# Designing a minibinder against the Bdellovibrio serine protease spb1

Target sequence: MKVLLLLISIGAFLGCARPDYISAQEWQRLNGNPLPANTCTGEFKALGICARLQWTKTPNSTEAQEFLLELQGDTSLFDDISIILWMPSMGHGSAPVKIEKLSATQYRITNVYFIMPGDWDVRMSLKKSGQTLDQLFIPLMVP

Starting binder sequence: DFERFLRYMAAYARNVEKLVAQLRRNRDDPERRAEDREMLREALDEFNDMYDDMRRDAARNPRLARLFRREIRALERRHRRFRRIPLQ

The two are predicted to dock like this:
């Protein structure tokens, strides 16, 4: 009896503070409008996978941000994603982002910090067994 | 351009400090701690690469090194602190 109640209580307690484990559907509901059909931010051309980045606020250089990455296509073709924020004028990237898989087609990307105004790339790679299969660079002007 | 690079490094160092704070906040969650530690290790490696570039540029351009002495010294202090961060 007590052990079962403890297990239930632990689960309930953790559930109250868990936006990180919400479904992609719930994420979209909390953060605004549904994605319109055919609205690719860019395409992974080798694999034919459409990517859309949905930002929680307009990209800026003053605070860490986050975006939802939505993929349309055969996501079984890869087993890992890497994402870096690259500033071409500096030849260096920002500190690592955090990548949380929400489903086969959706990822939450946090710790997204464009540390200086200017031209940036969100550089994404789809990988299988440690090998890069495809890349997509999304250019952004960050104020 | 040397001034802009120094500003980039200073902004990067502040981001490193945020990652350190994040690691401390998550120290009681083994999975988050391991992830945060790896993120911090990668950030420190990149900062150290930039720091080496700065040292070489300053050595090659003594006039620029004197002009931006305060900024360079601030980055040197941060570099010394960062070297002491326990990653184990």
């Amino acid at each position: 009896m007590k052990v079962l109640l403890l297990l239930i209580s632990i689960g309930a307690f953790l559930g109250c503070a868990r936006p990180d484990y919400i479904s992609a559907q719930e994420w979209q509901r909390l953060n605004g409008n549904p994605l319109p059909a055919n609205t690719c931010t860019g395409e992974f051309k080798a694999l034919g996978i459409c990517a859309r980045l949905q930002w929680t606020k307009t990209p800026n250089s003053t605070e860490a941000q986050e975006f939802l990455l939505e993929l349309q296509g055969d996501t079984s073709l890869f087993d890992d994603i890497s994402i870096i924020l690259w500033m071409p004028s500096m030849g260096h990237g920002s500190a690592p982002v955090k990548i949380e898989k929400l489903s086969a087609t959706q990822y939450r990307i946090t710790n997204v910090y464009f540390i200086m105004p200017g031209d940036w790339d969100v550089r994404m790679s789809l990988k299988k067994s440690g090998q890069t299969l495809d890349q997509l660079f999304i250019p952004l002007m960050v104020p | 351009d040397f001034e802009r690079f120094l500003r980039y490094m200073a902004a990067y160092a502040r981001n490193v400090e945020k990652l350190v704070a994040q690691l401390r906040r998550n120290r009681d969650d083994p999975e988050r701690r391991a992830e945060d530690r790896e993120m911090l290790r990668e950030a420190l490696d990149e900062f150290n690469d930039m720091y080496d570039d700065m040292r070489r540029d300053a050595a090659r351009n003594p006039r620029l090194a004197r002009l931006f002495r305060r900024e360079i010294r601030a980055l040197e202090r941060r570099h010394r602190r960062f070297r002491r961060i326990p990653l184990q």

All structures and changes in binding described here are computed predictions, not measurements.

## Round 1

How would you characterise the impact of the binder mutation p.Met50Tyr on the bound state?

Result: The bound state is predicted to be greatly destabilised. In the parent, the best design so far, Met50 on helix 2 rests against target His92. With tyrosine, no reliable binding pose emerges, perhaps because the rigid ring needs more room than methionine.

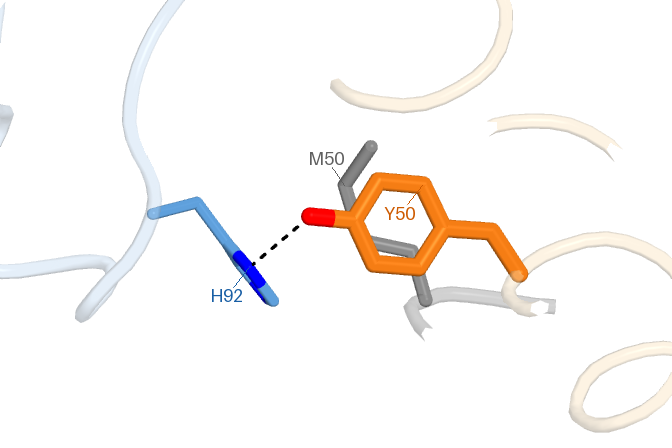
Close-up of p.Met50Tyr beside target His92, with the old side chain gray, the new one orange and target residues blue. In every panel, a dashed line is a polar contact in that particular model; a bond that most other predictions lack is treated as absent in the text.

## Round 2

Is p.Glu46Trp a neutral change as far as binding goes?

Result: No, it is predicted to be highly detrimental. Glu46, on helix 2, touches and hydrogen-bonds to target His92. Tryptophan removes the carboxylate and adds considerable bulk, either of which could explain why the binder's placement becomes uncertain.

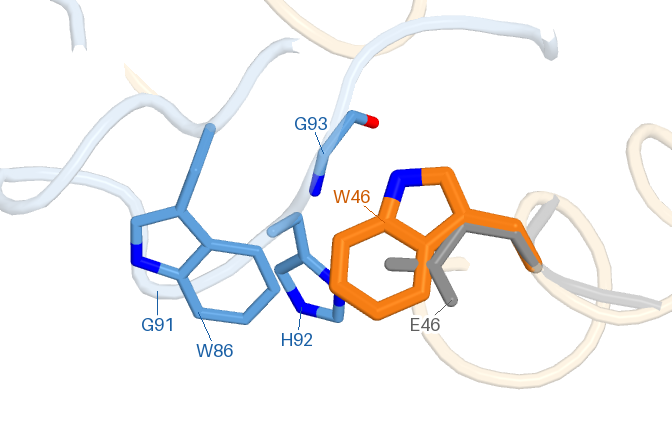
The p.Glu46Trp variant laid onto the parent's pose, near target Trp86, Gly91, His92 and Gly93.

## Round 3

Is the p.Ala43Lys variant predicted to bind the target more strongly?

Result: No, it appears to bind far more weakly. Ala43, on helix 2, only grazes target Ala95 and Pro96. The variant cannot be positioned reliably, suggesting that a long, charged side chain fits poorly against this nonpolar stretch of loop.

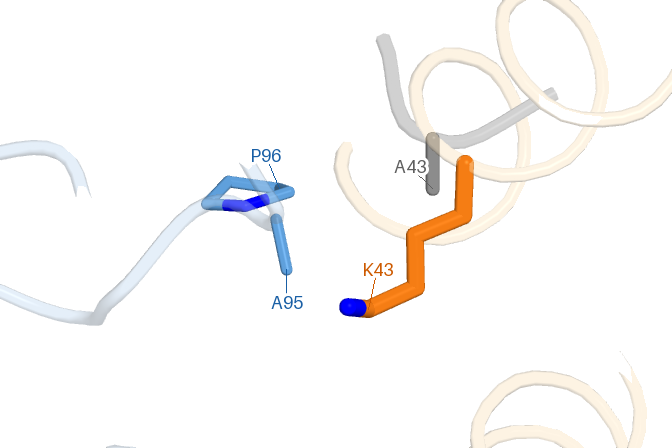
Close-up of p.Ala43Lys with target Ala95 and Pro96.

## Round 4

What impact does p.Glu42Met have on the bound state?

Result: The modelled bound state is essentially unaltered, so the parent stays. Both side chains lie against target Pro96 from helix 2. The contact probably depends on their carbon atoms rather than on charge.

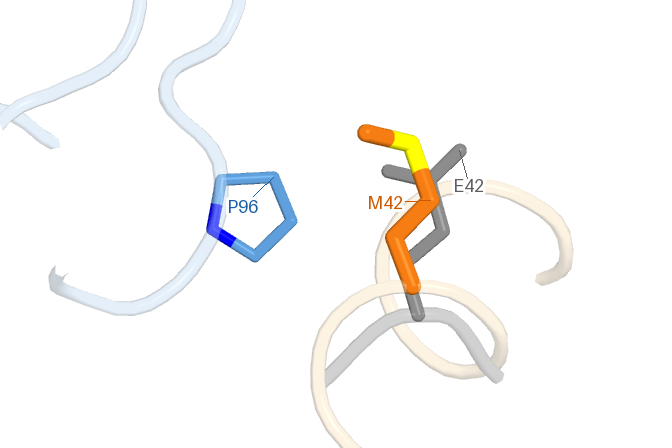
Close-up of p.Glu42Met with target Pro96.

## Round 5

Are p.Lys18Phe and p.Glu46Asp together neutral for binding?

Result: No, the pair is predicted to be detrimental. On helix 1, Lys18 brushes target Tyr113, while Phe18 brushes target Asn111. The shorter Asp46 loses both the hydrogen bond and the packing with target His92, and the salt bridge from binder Glu35 to target Lys98 also disappears. Lost reach at position 46 is a plausible cause, though neither mutation is tested alone.

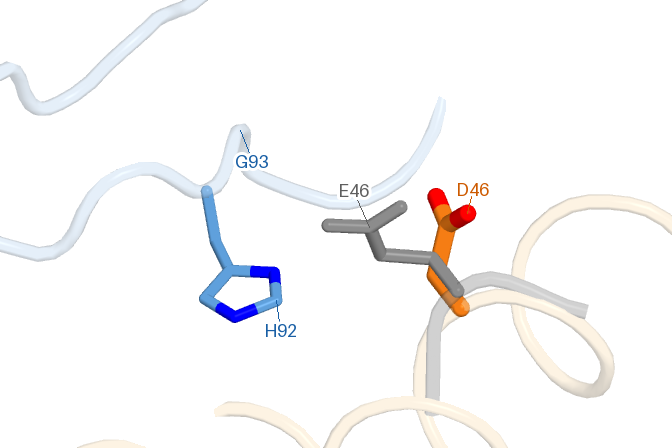
Close-up of p.Glu46Asp with target His92 and Gly93.

## Round 6

Is the variant with p.Tyr12Arg and p.Asp53Asn predicted to bind more strongly?

Result: No, it appears to bind much more weakly. Tyr12, on helix 1, covers target Ser94, Ala95 and Ile115, whereas Asp53, on helix 2, hardly meets target His92. No dependable pose remains. Putting a charge in place of the well-packed ring is the likelier cause, but the pair cannot establish that.

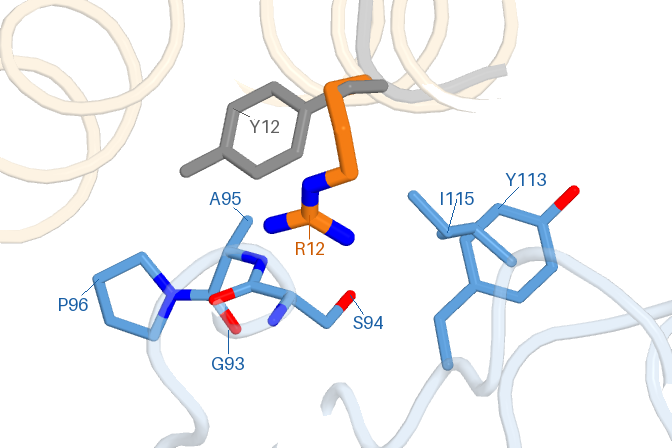
The variant carrying p.Tyr12Arg laid onto the parent's pose, near target Ser94, Ala95, Tyr113 and Ile115.

## Round 7

How would you characterise the impact of p.Tyr12Ser on the bound state?

Result: The bound state is predicted to be severely destabilised, and its geometry becomes uncertain. Small, polar serine presumably cannot fill the space that tyrosine occupies against target Ser94, Ala95 and Ile115.

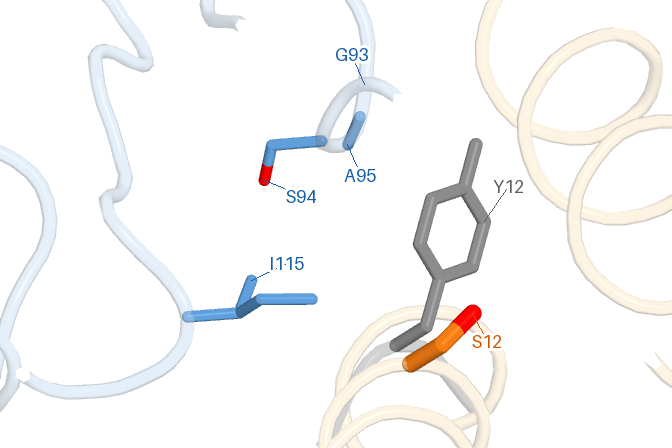
Close-up of p.Tyr12Ser with target Gly93, Ser94, Ala95 and Ile115.

## Round 8

Is p.Tyr12Ala neutral as far as binding goes?

Result: No, it is predicted to be very detrimental, again leaving no trustworthy pose. Alanine is nonpolar and suits a helix, yet fares as badly as serine. The common factor at position 12 seems to be loss of the ring's broad contact with the target loops.

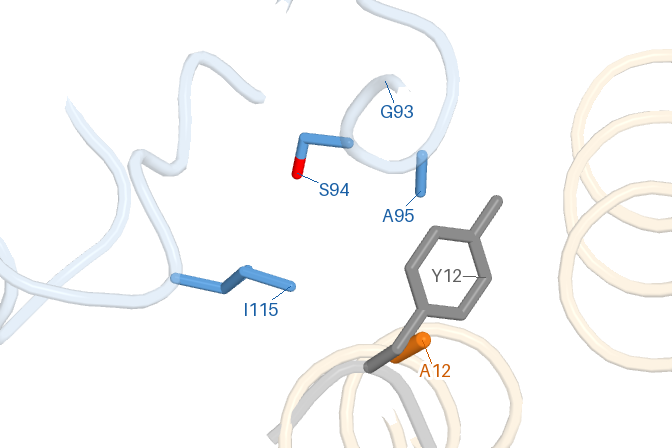
The p.Tyr12Ala variant laid onto the parent's pose, near target Gly93, Ser94, Ala95 and Ile115.

## Round 9

Is the p.Ala11Tyr variant expected to bind more strongly?

Result: No, it appears to bind far more weakly. Ala11, on helix 1, sits against target Ile115. With tyrosine there, the binder has no convincing placement, probably because the ring crowds a close approach between the chains.

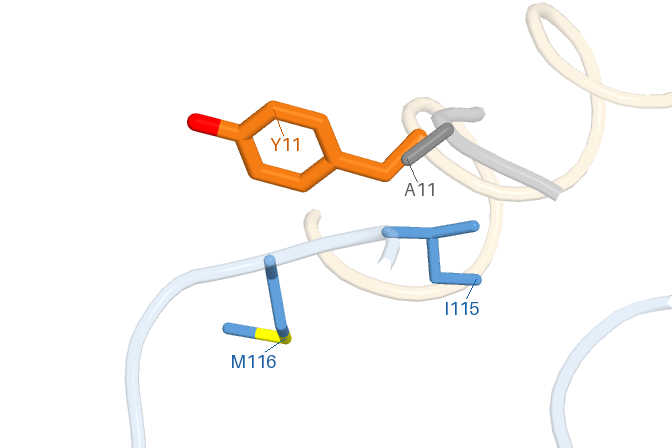
Close-up of p.Ala11Tyr with target Ile115 and Met116.

## Round 10

How does p.Asn15Gln affect the bound state?

Result: The bound state is predicted to be stabilised, and this variant becomes the parent. Asn15, on helix 1, lies against target Tyr113. Gln15 keeps that contact, adds packing with target Ala95 and Ile115, and hydrogen-bonds to target Ser94 and the Ala95 backbone. The extra methylene apparently brings the amide within reach of the loop.

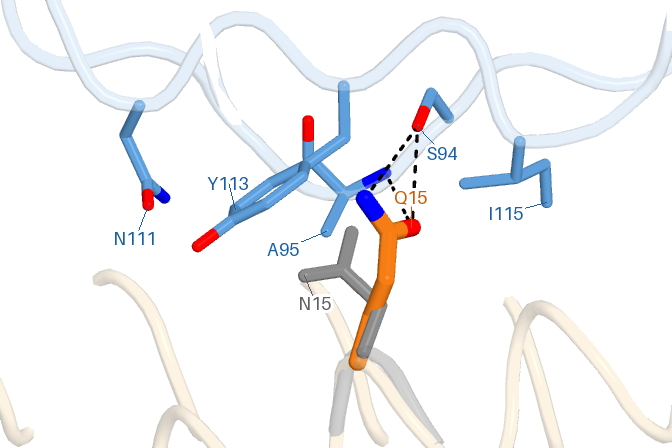
Close-up of p.Asn15Gln with target Ser94, Ala95, Asn111, Tyr113 and Ile115.

## Round 11

Is combining p.Gln15His with p.Ala43Trp neutral for binding?

Result: No, it is predicted to be strongly detrimental. His15 retains only the contact with target Tyr113, giving up glutamine's hydrogen bonds. Trp43 presses on target Ala95, Pro96 and Tyr113, but binder Ala11, Glu35 and Met39 lose their packing with target Ile115, Lys98 and Asn111, respectively. The large ring may wedge the chains apart, although either mutation could be responsible.

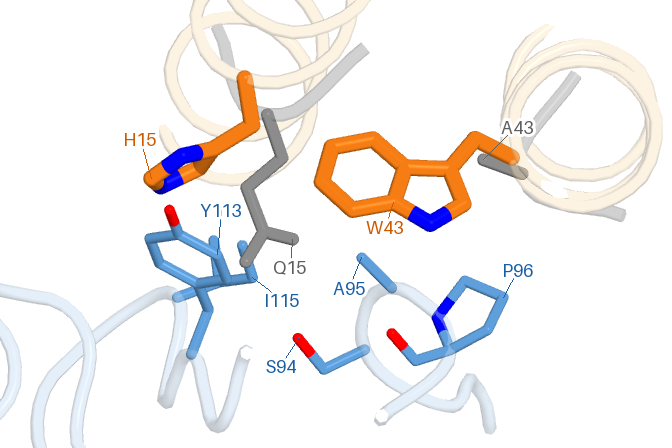
Close-up of p.Gln15His and p.Ala43Trp with target Ser94, Ala95, Pro96, Tyr113 and Ile115.

## Round 12

Is the variant with p.Ala11Leu and p.Met50Val predicted to bind more strongly?

Result: No, it appears to bind more weakly. Leu11 still meets target Ile115, and Val50 still meets target His92. However, binder Tyr8 trades contact with target Met87 and Trp120 for His92. One or both mutations may displace this ring from its hydrophobic seat.

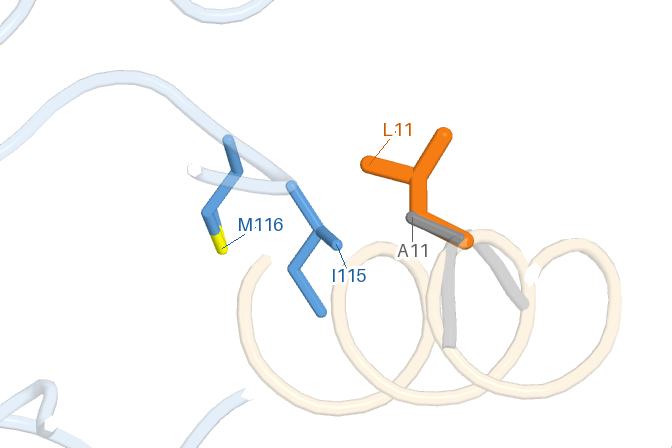
Close-up of p.Ala11Leu with target Ile115 and Met116, the parent laid onto the new pose.

## Round 13

How would you characterise the impact of p.Tyr8Phe on the bound state?

Result: The modelled bound state is stabilised, making this the new parent. Tyr8, on helix 1, nestles among target Met87, Met90, Ile115, Met116 and Trp120 and hydrogen-bonds to the target's Gly93 backbone. Phe8 loses that bond, keeps the packing and adds target His92. In such nonpolar surroundings, burying a hydroxyl may cost more than its hydrogen bond repays.

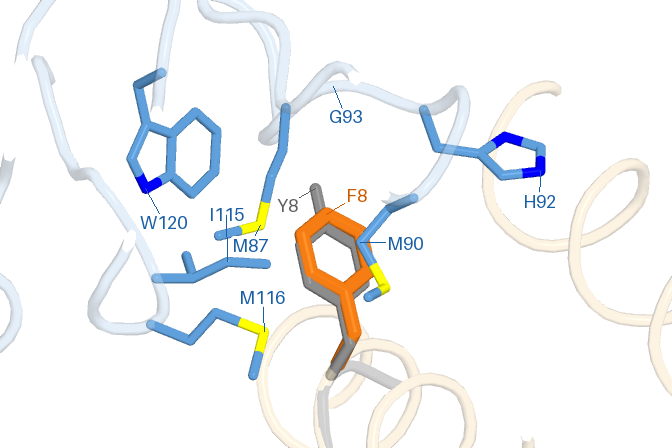
Close-up of p.Tyr8Phe with target Met87, Met90, His92, Gly93, Ile115, Met116 and Trp120.

## Round 14

Are p.Leu19Met and p.Glu35Lys together neutral for binding?

Result: Yes, they are predicted to be about neutral, and the parent stays. Position 19, on helix 1, skims target Ala95 with either residue. On helix 2, Lys35 loses Glu35's packing with target Lys98, and binder Gln15 lets go of target Ile115. These contacts seem dispensable.

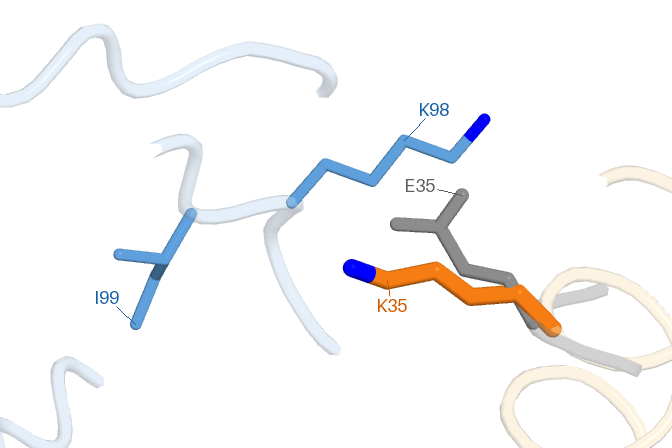
Close-up of p.Glu35Lys with target Lys98 and Ile99.

## Round 15

Is the p.Glu35Ile variant predicted to bind more strongly?

Result: No, it appears comparable and is not kept. Isoleucine only grazes target Lys98, against which glutamate packs. As in round 14, this parent seems not to need an acid at position 35.

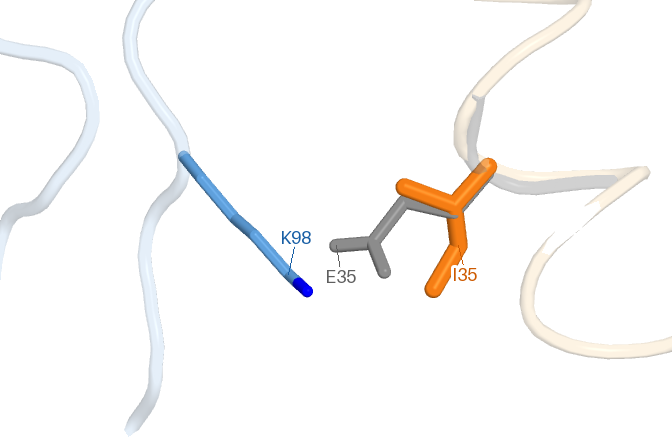
Close-up of p.Glu35Ile with target Lys98.

## Round 16

What impact do p.Asp1Ser and p.Met39Ile have on the bound state?

Result: The bound state is predicted to be stabilised, and both mutations pass into the parent. Position 1 has no lasting target contact either way. On helix 2, Met39 touches target Pro96, while Ile39 touches both Pro96 and Lys98. Binder Asp53 loses a hydrogen bond that it makes to target His92 in the previous parent. Branched isoleucine may fit more snugly, but its contribution is not isolated.

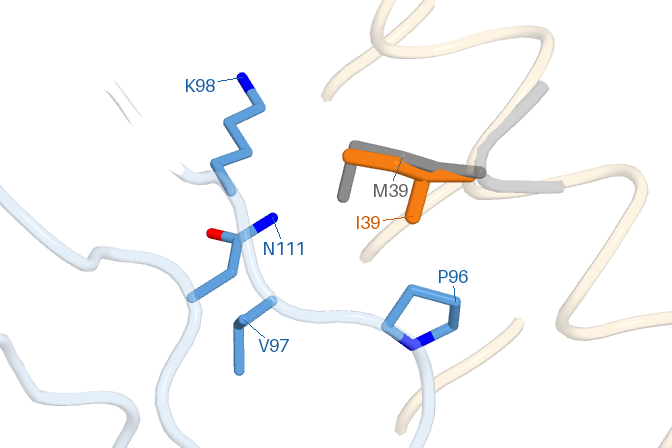
Close-up of p.Met39Ile with target Pro96, Val97, Lys98 and Asn111.

## Round 17

Is the combination of p.Lys18Arg and p.Asp53Glu neutral for binding?

Result: Yes, it is predicted to be roughly neutral, so neither is kept. Arg18 packs against and hydrogen-bonds to target Tyr113, and Glu53 hydrogen-bonds to target His92, where the shorter originals make only glancing contact. The new bonds may merely replace equivalent ones to water.

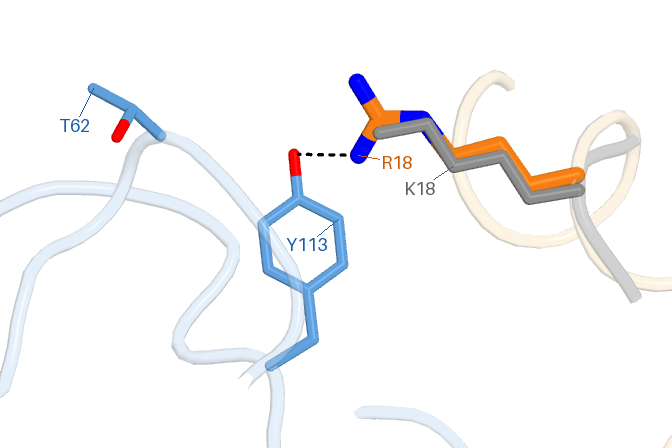
Close-up of p.Lys18Arg with target Thr62 and Tyr113.

## Round 18

Is the p.Ala11Gly variant expected to bind more strongly?

Result: No, it appears comparable, and Ala11 stays. Glycine reduces the packing with target Ile115 to a light touch there and at Tyr113. Binder Lys18 gains contact with target Tyr113, while binder Arg4 loses target Met116. Position 11 seems to tolerate shrinking better than growing.

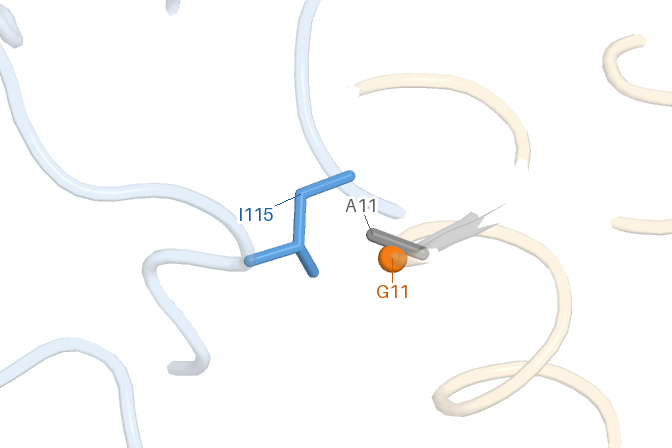
Close-up of p.Ala11Gly with target Ile115.

## Round 19

How would you characterise the impact of p.Gln22Glu and p.Asn26Asp on the bound state?

Result: The predicted bound state is practically unaltered, and the parent stands. On helix 1, Gln22 skirts target Lys98 and Asn111, and Asn26 skirts Lys98. Glu22 forms a salt bridge with that lysine, while Asp26 has no persistent contact. The cost of shedding water may offset the attraction.

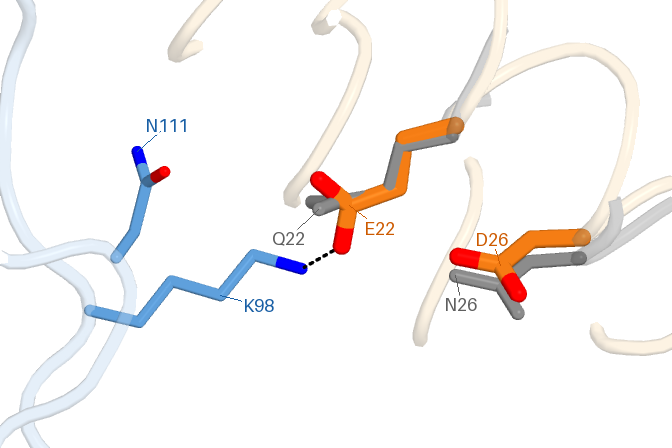
Close-up of p.Gln22Glu and p.Asn26Asp with target Lys98 and Asn111.

## The best design

Final binder sequence: SFERFLRFMAAYARQVEKLVAQLRRNRDDPERRAEDREILREALDEFNDMYDDMRRDAARNPRLARLFRREIRALERRHRRFRRIPLQ

This design carries p.Asp1Ser, p.Tyr8Phe, p.Asn15Gln and p.Met39Ile. It is predicted to bind far better than the starting design, with a confidently modelled interface.

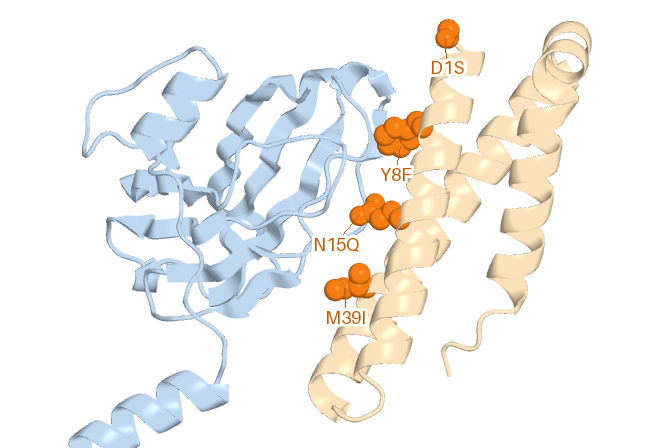
The final complex, with the target pale blue, the binder pale orange and side chains that differ from the start as orange spheres.

## What the target wants from a binder

On helix 1, the predictions favor phenylalanine at position 8, in the hydrophobic patch of target Met87, Met90, Ile115, Met116 and Trp120. They also favor keeping Tyr12 against target Ser94, Ala95 and Ile115, a small residue at position 11, and Gln15 to reach the target's Ala95 backbone. Binder Arg4 hydrogen-bonds to target Ser89, though its importance is untested.

On helix 2, they favor retaining Glu46 and Met50 beside target His92, and Ala43 near the target loop. Target Pro96 suits nonpolar contact, from Ile39 (tested only alongside Ser1) and from glutamate or methionine at position 42.

The predictions argue against bulky residues at binder positions 11, 43, 46 and 50, and against replacing the ring at position 12 with a small or charged side chain. Binder Asp36 forms a salt bridge with target Lys98 in the final model, but further charge pairing there, like extra hydrogen bonds from positions 18 and 53, brings no clear predicted gain.